Mutations in an antibody against a putative pterin-4-alpha-carbinolamine dehydratase

The target was the putative pterin-4-alpha-carbinolamine dehydratase of Novosphingobium aromaticivorans.

Target sequence: MTVARLTDAERDALLAELPEWALREDGLAIVRTFRFADFSQAWGFMNRVALHAEKTDHHPEWFNVYNRVEVTLTTHDADGLSARDADMARAMESFL

Starting antibody Fv, numbered sequentially along each chain: VH: QITLKESGPTLVKPTQTLTLTCTFSGFSLSTPRIGLSWIRQPPGKALEWLASINYLSVRRYNPSLKSRLTVTKDTSKNQVVLTMTNMDPVDTATYYCAREDNGSYDYWGQGTLVTVSS VL: DIQMTQSPSSLSTSVGDRVTITCRASQDIVQSLAWYQQKPGKAPKLLIYDATKLQSGVASRFSGSGSGTDFTFTISSLQPEDVATYFCQQFQSWPITFGQGTKLEIK

This is the structural model for those sequences.
Amino acid sequence: MTVARLTDAERDALLAELPEWALREDGLAIVRTFRFADFSQAWGFMNRVALHAEKTDHHPEWFNVYNRVEVTLTTHDADGLSARDADMARAMESFL
Amino acid sequence: QITLKESGPTLVKPTQTLTLTCTFSGFSLSTPRIGLSWIRQPPGKALEWLASINYLSVRRYNPSLKSRLTVTKDTSKNQVVLTMTNMDPVDTATYYCAREDNGSYDYWGQGTLVTVSS
Amino acid sequence: DIQMTQSPSSLSTSVGDRVTITCRASQDIVQSLAWYQQKPGKAPKLLIYDATKLQSGVASRFSGSGSGTDFTFTISSLQPEDVATYFCQQFQSWPITFGQGTKLEIK
């Protein structure tokens, strides 16, 4: 199944909307690092994201060490960025 | 032993493009969580962050200067290059490259003073 | 942009005195703050990271405290070699920003 890739204009608008996110060099993903007070806060954030990801069937690639969560969003079925990545990024922002 | 060194011209004329190279050793920009930033300091003034590039080749630029800045890396040469266009006398500063480890700058080059004047 | 405001801008005190420098962020930066020492003509040196943690190889008389928007850097007993400019840096949000610095001198 093929999911529509964001146009360059849609991608640029997304990055302007969410200035803490950056485009990966290949243009196929967006990345952000989240920093929290401690592990408990980082874990709580990850749990809220995980429940949302399961509900929407779109999951981040991520790494956690203590208070830091590094997130990469991409859509394999689009071979790049899709509206699913945009929606997930907005959801993560709302959980702060 | 971790070291960084800035190289490039020390005198440029207004409107010219500045190209600075940071040559580093003792670490790799392929190491997770490691990045490198260019930071400048006008004489007697505060430090100003310019640009960063990290182990994933994610680039970030100071928004006030973004149209003028380009940062690239060459992992095989252990080099990061900053290009800054349309130089002006207000850009006179000491330019540093510094290694970022989880947001803080734990190693710095000695800096290079770049003077912009006619 | 998150602005970092330091106080005082300069300070003159005696060897052995306790020195306190403050840094205020315009927004909550949690503990994403570092402190640097810079001597004339030299590159900055990292002293404190994550607001409170002492960098390896740094003397124990240096310390940091605070979270959120208000941060304090302390030298418990000033030594002659501590004459320098000290400044803070936040790394919670892009762009990275620095305080304007506090010049420390000995009377």

All structures and binding outcomes described here were computed predictions, and none was checked by experiment.

1. Introduced into the starting design, heavy-chain N102K produced a loss in predicted binding. Asn102, in CDR-H3, had hydrogen-bonded to target Arg35 and Arg68 and rested against the latter. Lysine only grazed them, probably because its positive charge was ill suited to a place beside two arginines.

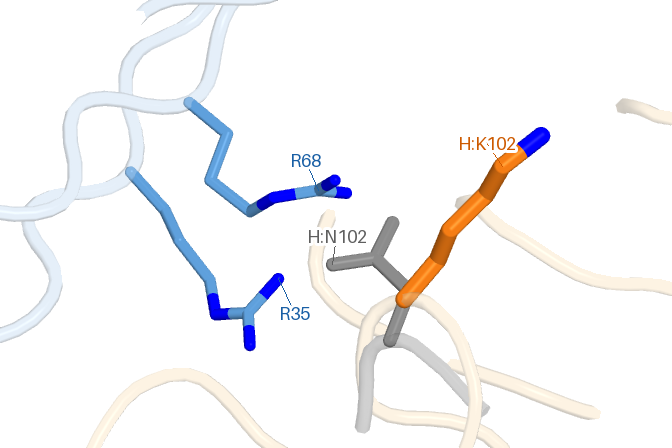
Heavy-chain N102K beside target Arg35 and Arg68, with the old side chain in gray, the new one in orange and target residues in blue. In every panel, a dashed line is a polar contact in that particular model; the description keeps to bonds found in a majority of the models.

2. When introduced into the starting design, heavy-chain N102G + light-chain F91Y + light-chain W94R severely impaired predicted binding. No reliable complex emerged. Besides removing the heavy-chain amide, the mutations altered two CDR-L3 residues, light-chain Phe91 against target Arg35 and light-chain Trp94 at target Glu20, so this mutant alone could not identify the cause.

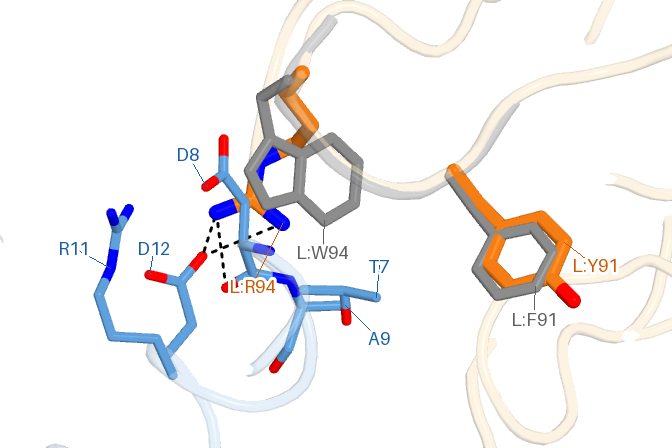
Light-chain W94R + F91Y, with the old binder laid onto the new pose and target Thr7, Asp8, Ala9, Arg11 and Asp12 drawn.

3. Against the starting design, heavy-chain Y55K + heavy-chain S57H + light-chain F91Q was predicted to give a far poorer binder. In CDR-H2, Tyr55 and Ser57 had hydrogen-bonded to target Glu70 and Glu25, respectively. Both hydroxyls were removed, but the mutant's placement was too uncertain to show which change mattered.

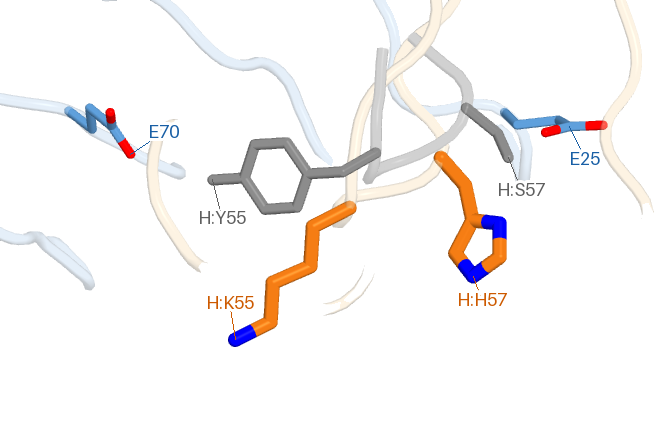
Heavy-chain S57H + Y55K with target Glu25 and Glu70.

4. Relative to the starting design, heavy-chain R33L + light-chain Q31M + light-chain F91Q seemed to leave predicted complex formation unaffected. Leucine in CDR-H1 gave up the salt bridge to target Glu70, but removed a positive charge near target Arg68 and lay against target Phe63, Val65, Arg68 and Glu70. Light-chain Met31 settled onto target Ala37, while the light chain's hydrogen bond to target Arg35 passed from Gln92 to the backbone of Gln91. Gains and losses may have cancelled, and the mutations were not kept.

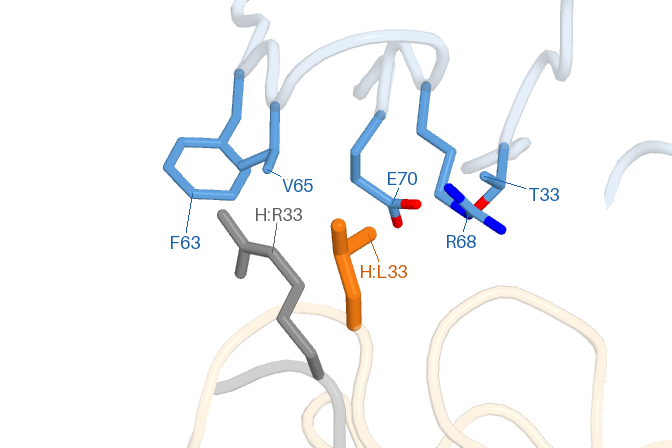
Heavy-chain R33L with target Thr33, Phe63, Val65, Arg68 and Glu70.

5. Introduced alone into the starting design, heavy-chain N102G produced a large loss in predicted binding. The antibody could no longer be placed with confidence. Glycine had no side chain to offer target Arg35 and Arg68 and may also have loosened the loop, so this mutation could by itself account for mutant 2.

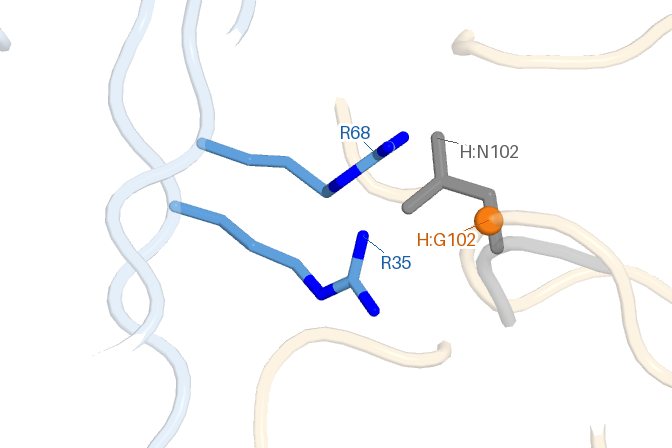
Heavy-chain N102G with target Arg35 and Arg68.

6. When made in the starting design, heavy-chain R33K + heavy-chain N102Y + light-chain V30F greatly impaired predicted binding. Bulky rings replaced the amide at target Arg35 and Arg68 and the small CDR-L1 side chain on target Ala37. Crowding was plausible, but there was no dependable structure to confirm it.

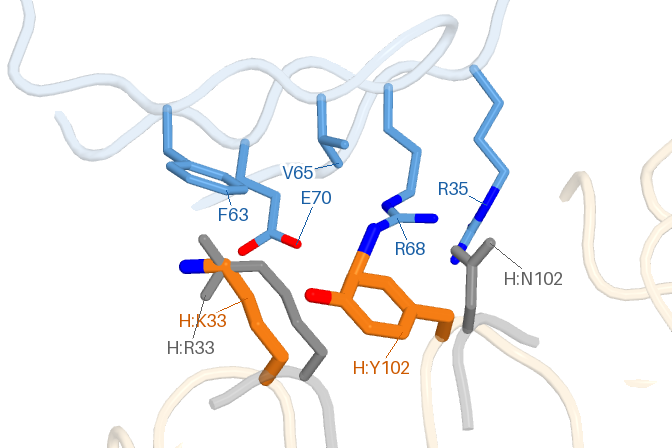
Heavy-chain R33K + N102Y with target Arg35, Phe63, Val65, Arg68 and Glu70.

7. Against the starting design, light-chain F91Q was predicted to leave the antibody a poorer binder. The phenyl ring had lain against target Arg35, which glutamine scarcely reached. Despite some new contacts elsewhere, heavy-chain Asn102 lost its hold on target Arg68, and light-chain Gln92 its bond to the backbone of target Arg35. The ring probably helped position its neighbors, and the accompanying changes in mutant 4 may have offset its loss.

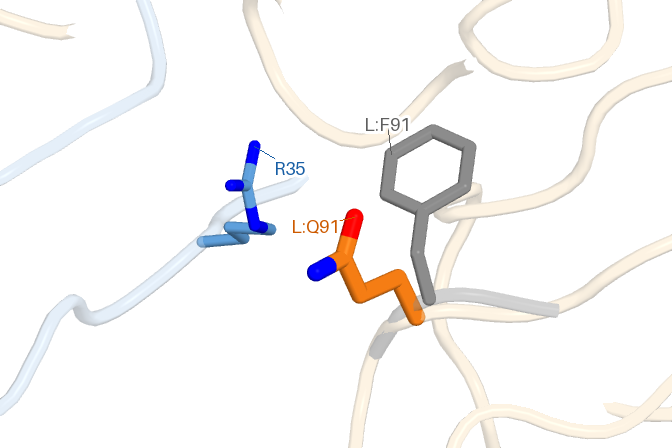
Light-chain F91Q with target Arg35.

8. Relative to the starting design, heavy-chain R33I + light-chain F91Y + light-chain Q92W was predicted to strongly disfavor complex formation. Isoleucine could not form a salt bridge with target Glu70, and tryptophan added bulk where light-chain Gln92 had bonded to the backbone of target Arg35. Without a credible pose, neither explanation could be confirmed.

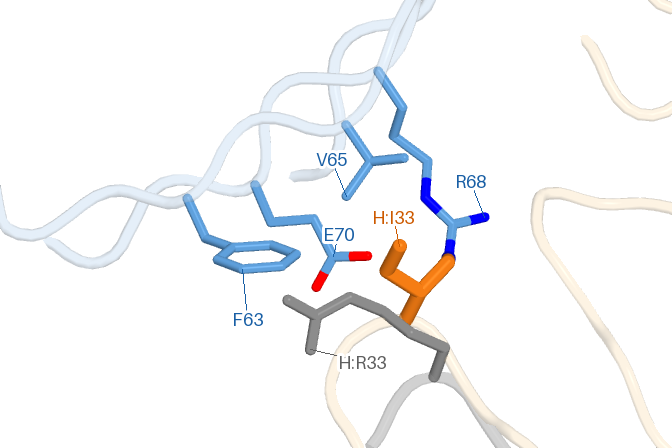
Heavy-chain R33I with target Phe63, Val65, Arg68 and Glu70.

9. Introduced into the starting design, light-chain W94K produced a large loss in computed binding. No well-defined complex remained. Trp94 had bonded to target Glu20 through its own backbone, as lysine also could, so that contact did not explain the result. The indole may instead have supported the shape of CDR-L3.

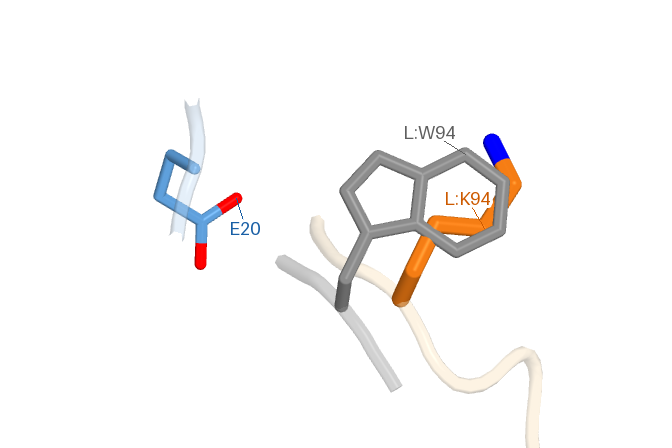
Light-chain W94K with target Glu20.

10. When introduced into the starting design, heavy-chain R33D + heavy-chain R60M + light-chain Q92D sharply impaired predicted binding. The original residues had engaged target Glu70 and the backbones of target Glu20 and Arg35, respectively. Reversing the charge opposite Glu70 may have caused repulsion, though the mutant's pose was unreliable and the three changes were not separated.

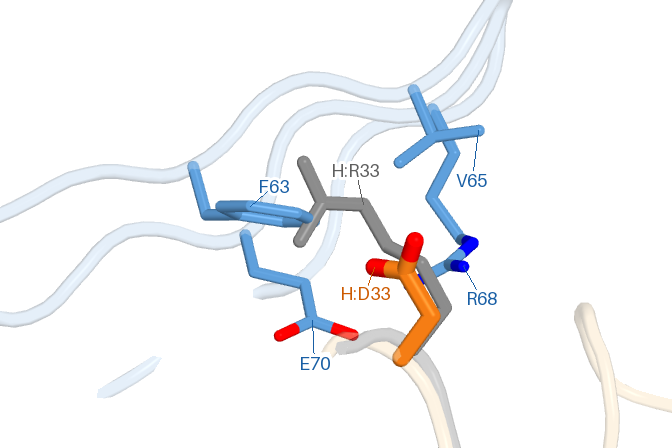
Heavy-chain R33D, with the old binder laid onto the new pose and target Phe63, Val65, Arg68 and Glu70 drawn.

11. Against the starting design, light-chain V30I was predicted to give a slightly better binder. Valine had contacted target Ala37, whereas isoleucine also reached the adjacent Phe36. The extra carbon probably buried a little more of this nonpolar loop surface. The mutant became the best design so far.

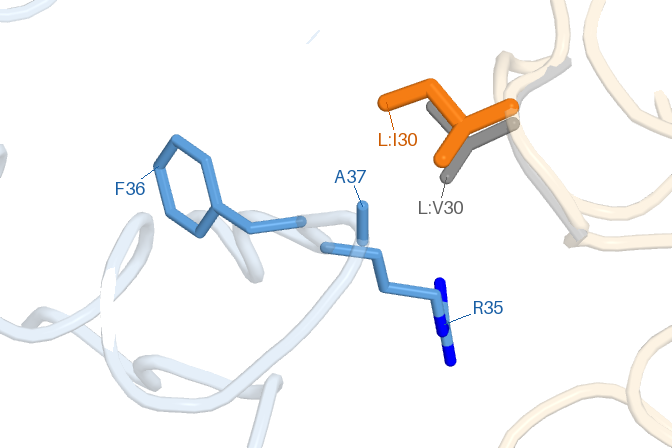
Light-chain V30I with target Arg35, Phe36 and Ala37.

12. Relative to the best design so far, light-chain F91Y seemed to leave modelled complex formation unaffected. Like phenylalanine in this background, tyrosine lay against target Arg35 and bonded to it through its own backbone. Either ring apparently suited the arginine, with little added by the hydroxyl, and phenylalanine was retained.

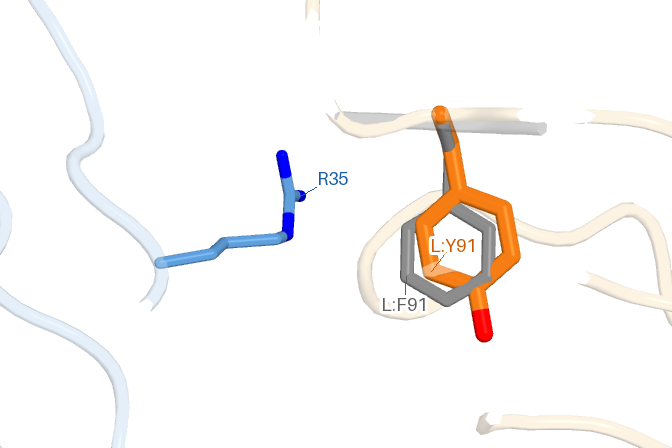
Light-chain F91Y with target Arg35.

13. Introduced into the best design so far, heavy-chain L56E + light-chain Q31K + light-chain K53H produced a gain in predicted binding. Light-chain Lys31 pressed against target Ala37, which glutamine had only brushed, and hydrogen-bonded to its backbone. Heavy-chain Leu56 had skimmed target Arg24, and its replacement brought a negative charge near target Glu70, normally a liability. Light-chain position 53, in CDR-L2, made no lasting contact before or after. None could be credited individually, and all three were carried forward.

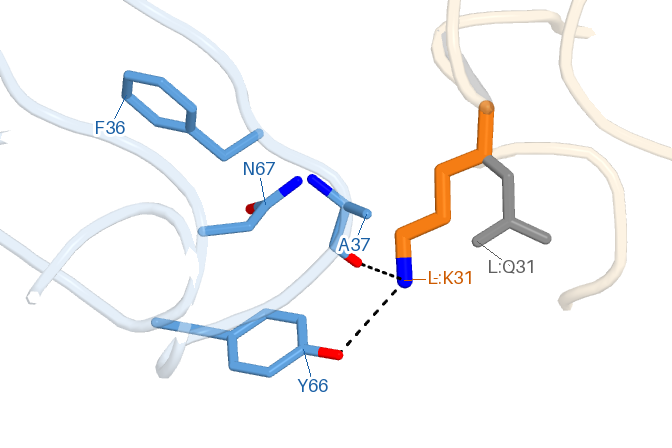
Light-chain Q31K with target Phe36, Ala37, Tyr66 and Asn67.

14. When introduced into this new best design, heavy-chain V58Y + N102D + G103I severely impaired predicted binding. No trustworthy pose was found. Aspartate might have been expected to suit target Arg35 and Arg68, but it came with much larger side chains at heavy-chain position 58, which had rested on target Val31, and position 103, which had grazed target Arg35. Its own effect remained unknown.

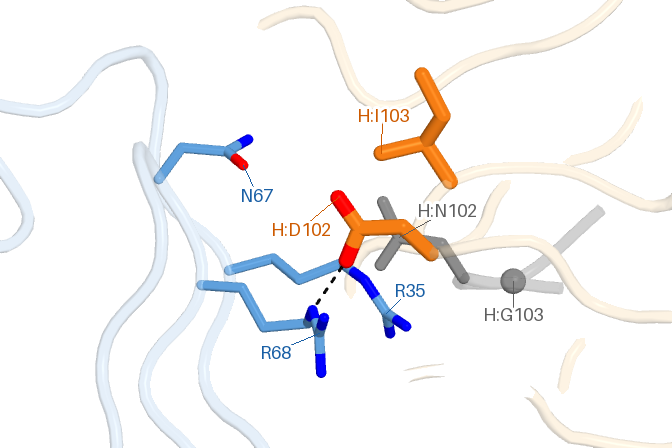
Heavy-chain N102D + G103I with target Arg35, Asn67 and Arg68.

15. Against the best design so far, heavy-chain R33F + S57N + R60Y was predicted to give a poorer binder. Heavy-chain Phe33 covered target Phe63, Val65, Arg68 and Glu70, and Asn57 preserved the bond to target Glu25. Heavy-chain Tyr60, however, traded a hydrogen bond to the backbone of target Glu20 for contact with target Ala22. Heavy-chain Asn102 and light-chain Lys31 and Trp94 also lost hydrogen bonds, suggesting that the added packing did not repay the polar losses.

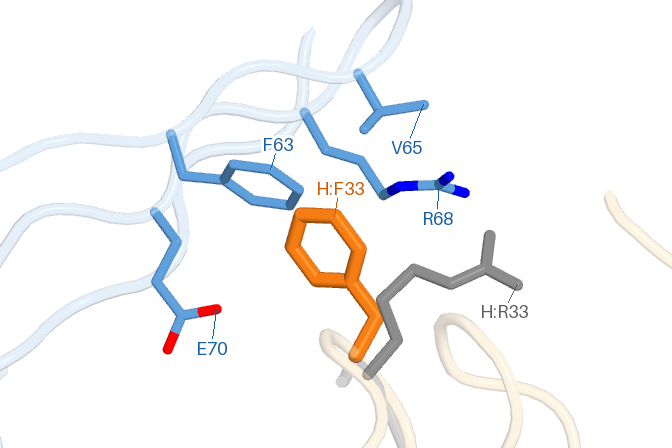
Heavy-chain R33F with target Phe63, Val65, Arg68 and Glu70.

16. Relative to the best design so far, the light-chain reversion K31Q seemed to leave predicted complex formation unaffected. The packing and hydrogen bond at target Ala37 disappeared at no evident cost. The gain in mutant 13 may therefore have come from its other mutations, although their contacts did not show how. The reversion was not adopted here.

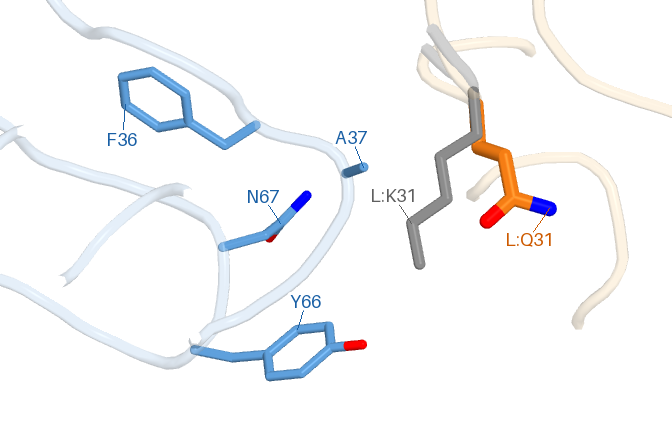
Light-chain K31Q with target Phe36, Ala37, Tyr66 and Asn67.

17. Introduced into the best design so far, heavy-chain P32V + light-chain I30V + light-chain K31Q produced a gain in predicted binding. The light-chain reversions gave up contact with target Phe36 and the bond to target Ala37. Neither residue at heavy-chain position 32 steadily touched the target, but the neighboring Arg33 no longer lay against target Arg68. Replacing proline may have let CDR-H1 ease that repulsion, although P32V was not tested alone. All three mutations were kept.

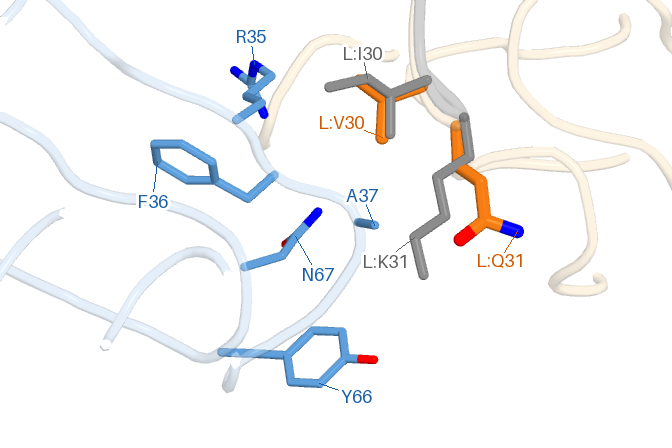
Light-chain I30V + K31Q with target Arg35, Phe36, Ala37, Tyr66 and Asn67.

18. When introduced into this new best design, light-chain Q31F impaired predicted binding. The ring sat against target Ala37, which glutamine had hardly touched, and other contacts appeared, but heavy-chain Asn102 lost the bond from its backbone to target Arg35. That loss may have outweighed the additions, and glutamine was retained.

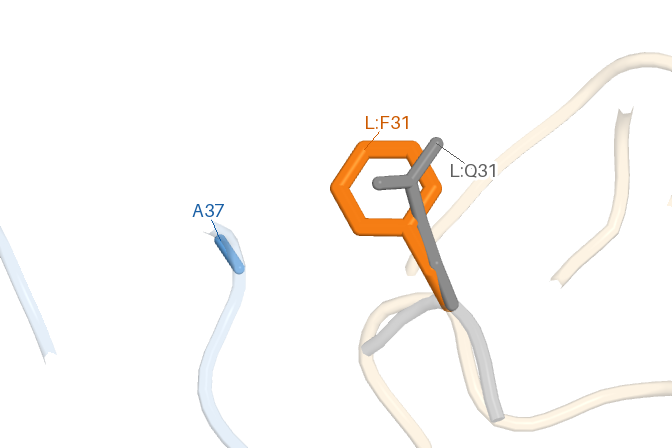
Light-chain Q31F with target Ala37.

The best design overall was mutant 17, predicted to bind far better than the starting antibody and with a confidently modelled interface. It differed from the start by heavy-chain P32V + heavy-chain L56E + light-chain K53H.

Final sequence: VH: QITLKESGPTLVKPTQTLTLTCTFSGFSLSTVRIGLSWIRQPPGKALEWLASINYESVRRYNPSLKSRLTVTKDTSKNQVVLTMTNMDPVDTATYYCAREDNGSYDYWGQGTLVTVSS VL: DIQMTQSPSSLSTSVGDRVTITCRASQDIVQSLAWYQQKPGKAPKLLIYDATHLQSGVASRFSGSGSGTDFTFTISSLQPEDVATYFCQQFQSWPITFGQGTKLEIK

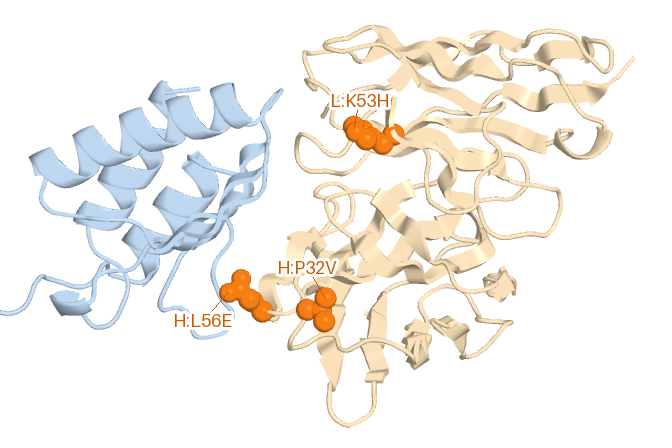
The whole final complex, with the target in pale blue, the antibody in pale orange and side chains that differ from the start as orange spheres.

The predictions favored a compact amide, heavy-chain Asn102, hydrogen-bonding to target Arg35 and Arg68, together with an aromatic ring at light-chain position 91 against Arg35 and tryptophan at light-chain position 94. The favored design also met target Glu70 with heavy-chain Arg33 and Tyr55, and target Glu25 with heavy-chain Arg59 and Ser57, giving each acid a positive charge and a hydroxyl. Heavy-chain Arg60 and light-chain Gln92 bonded to the target backbone, while small aliphatic residues at heavy-chain position 58 and light-chain position 30 covered target Val31 and Ala37. Most of these surrounding positions were never varied alone, and leucine could replace heavy-chain Arg33 in one combination.

The predictions disfavored glycine or lysine at heavy-chain position 102 and, in the light chain, lysine at 94, phenylalanine at 31 and glutamine on its own at 91. They favored preserving the central hydrogen bonds over adding bulky packing, and the clear gains came from changes around the edge of the interface.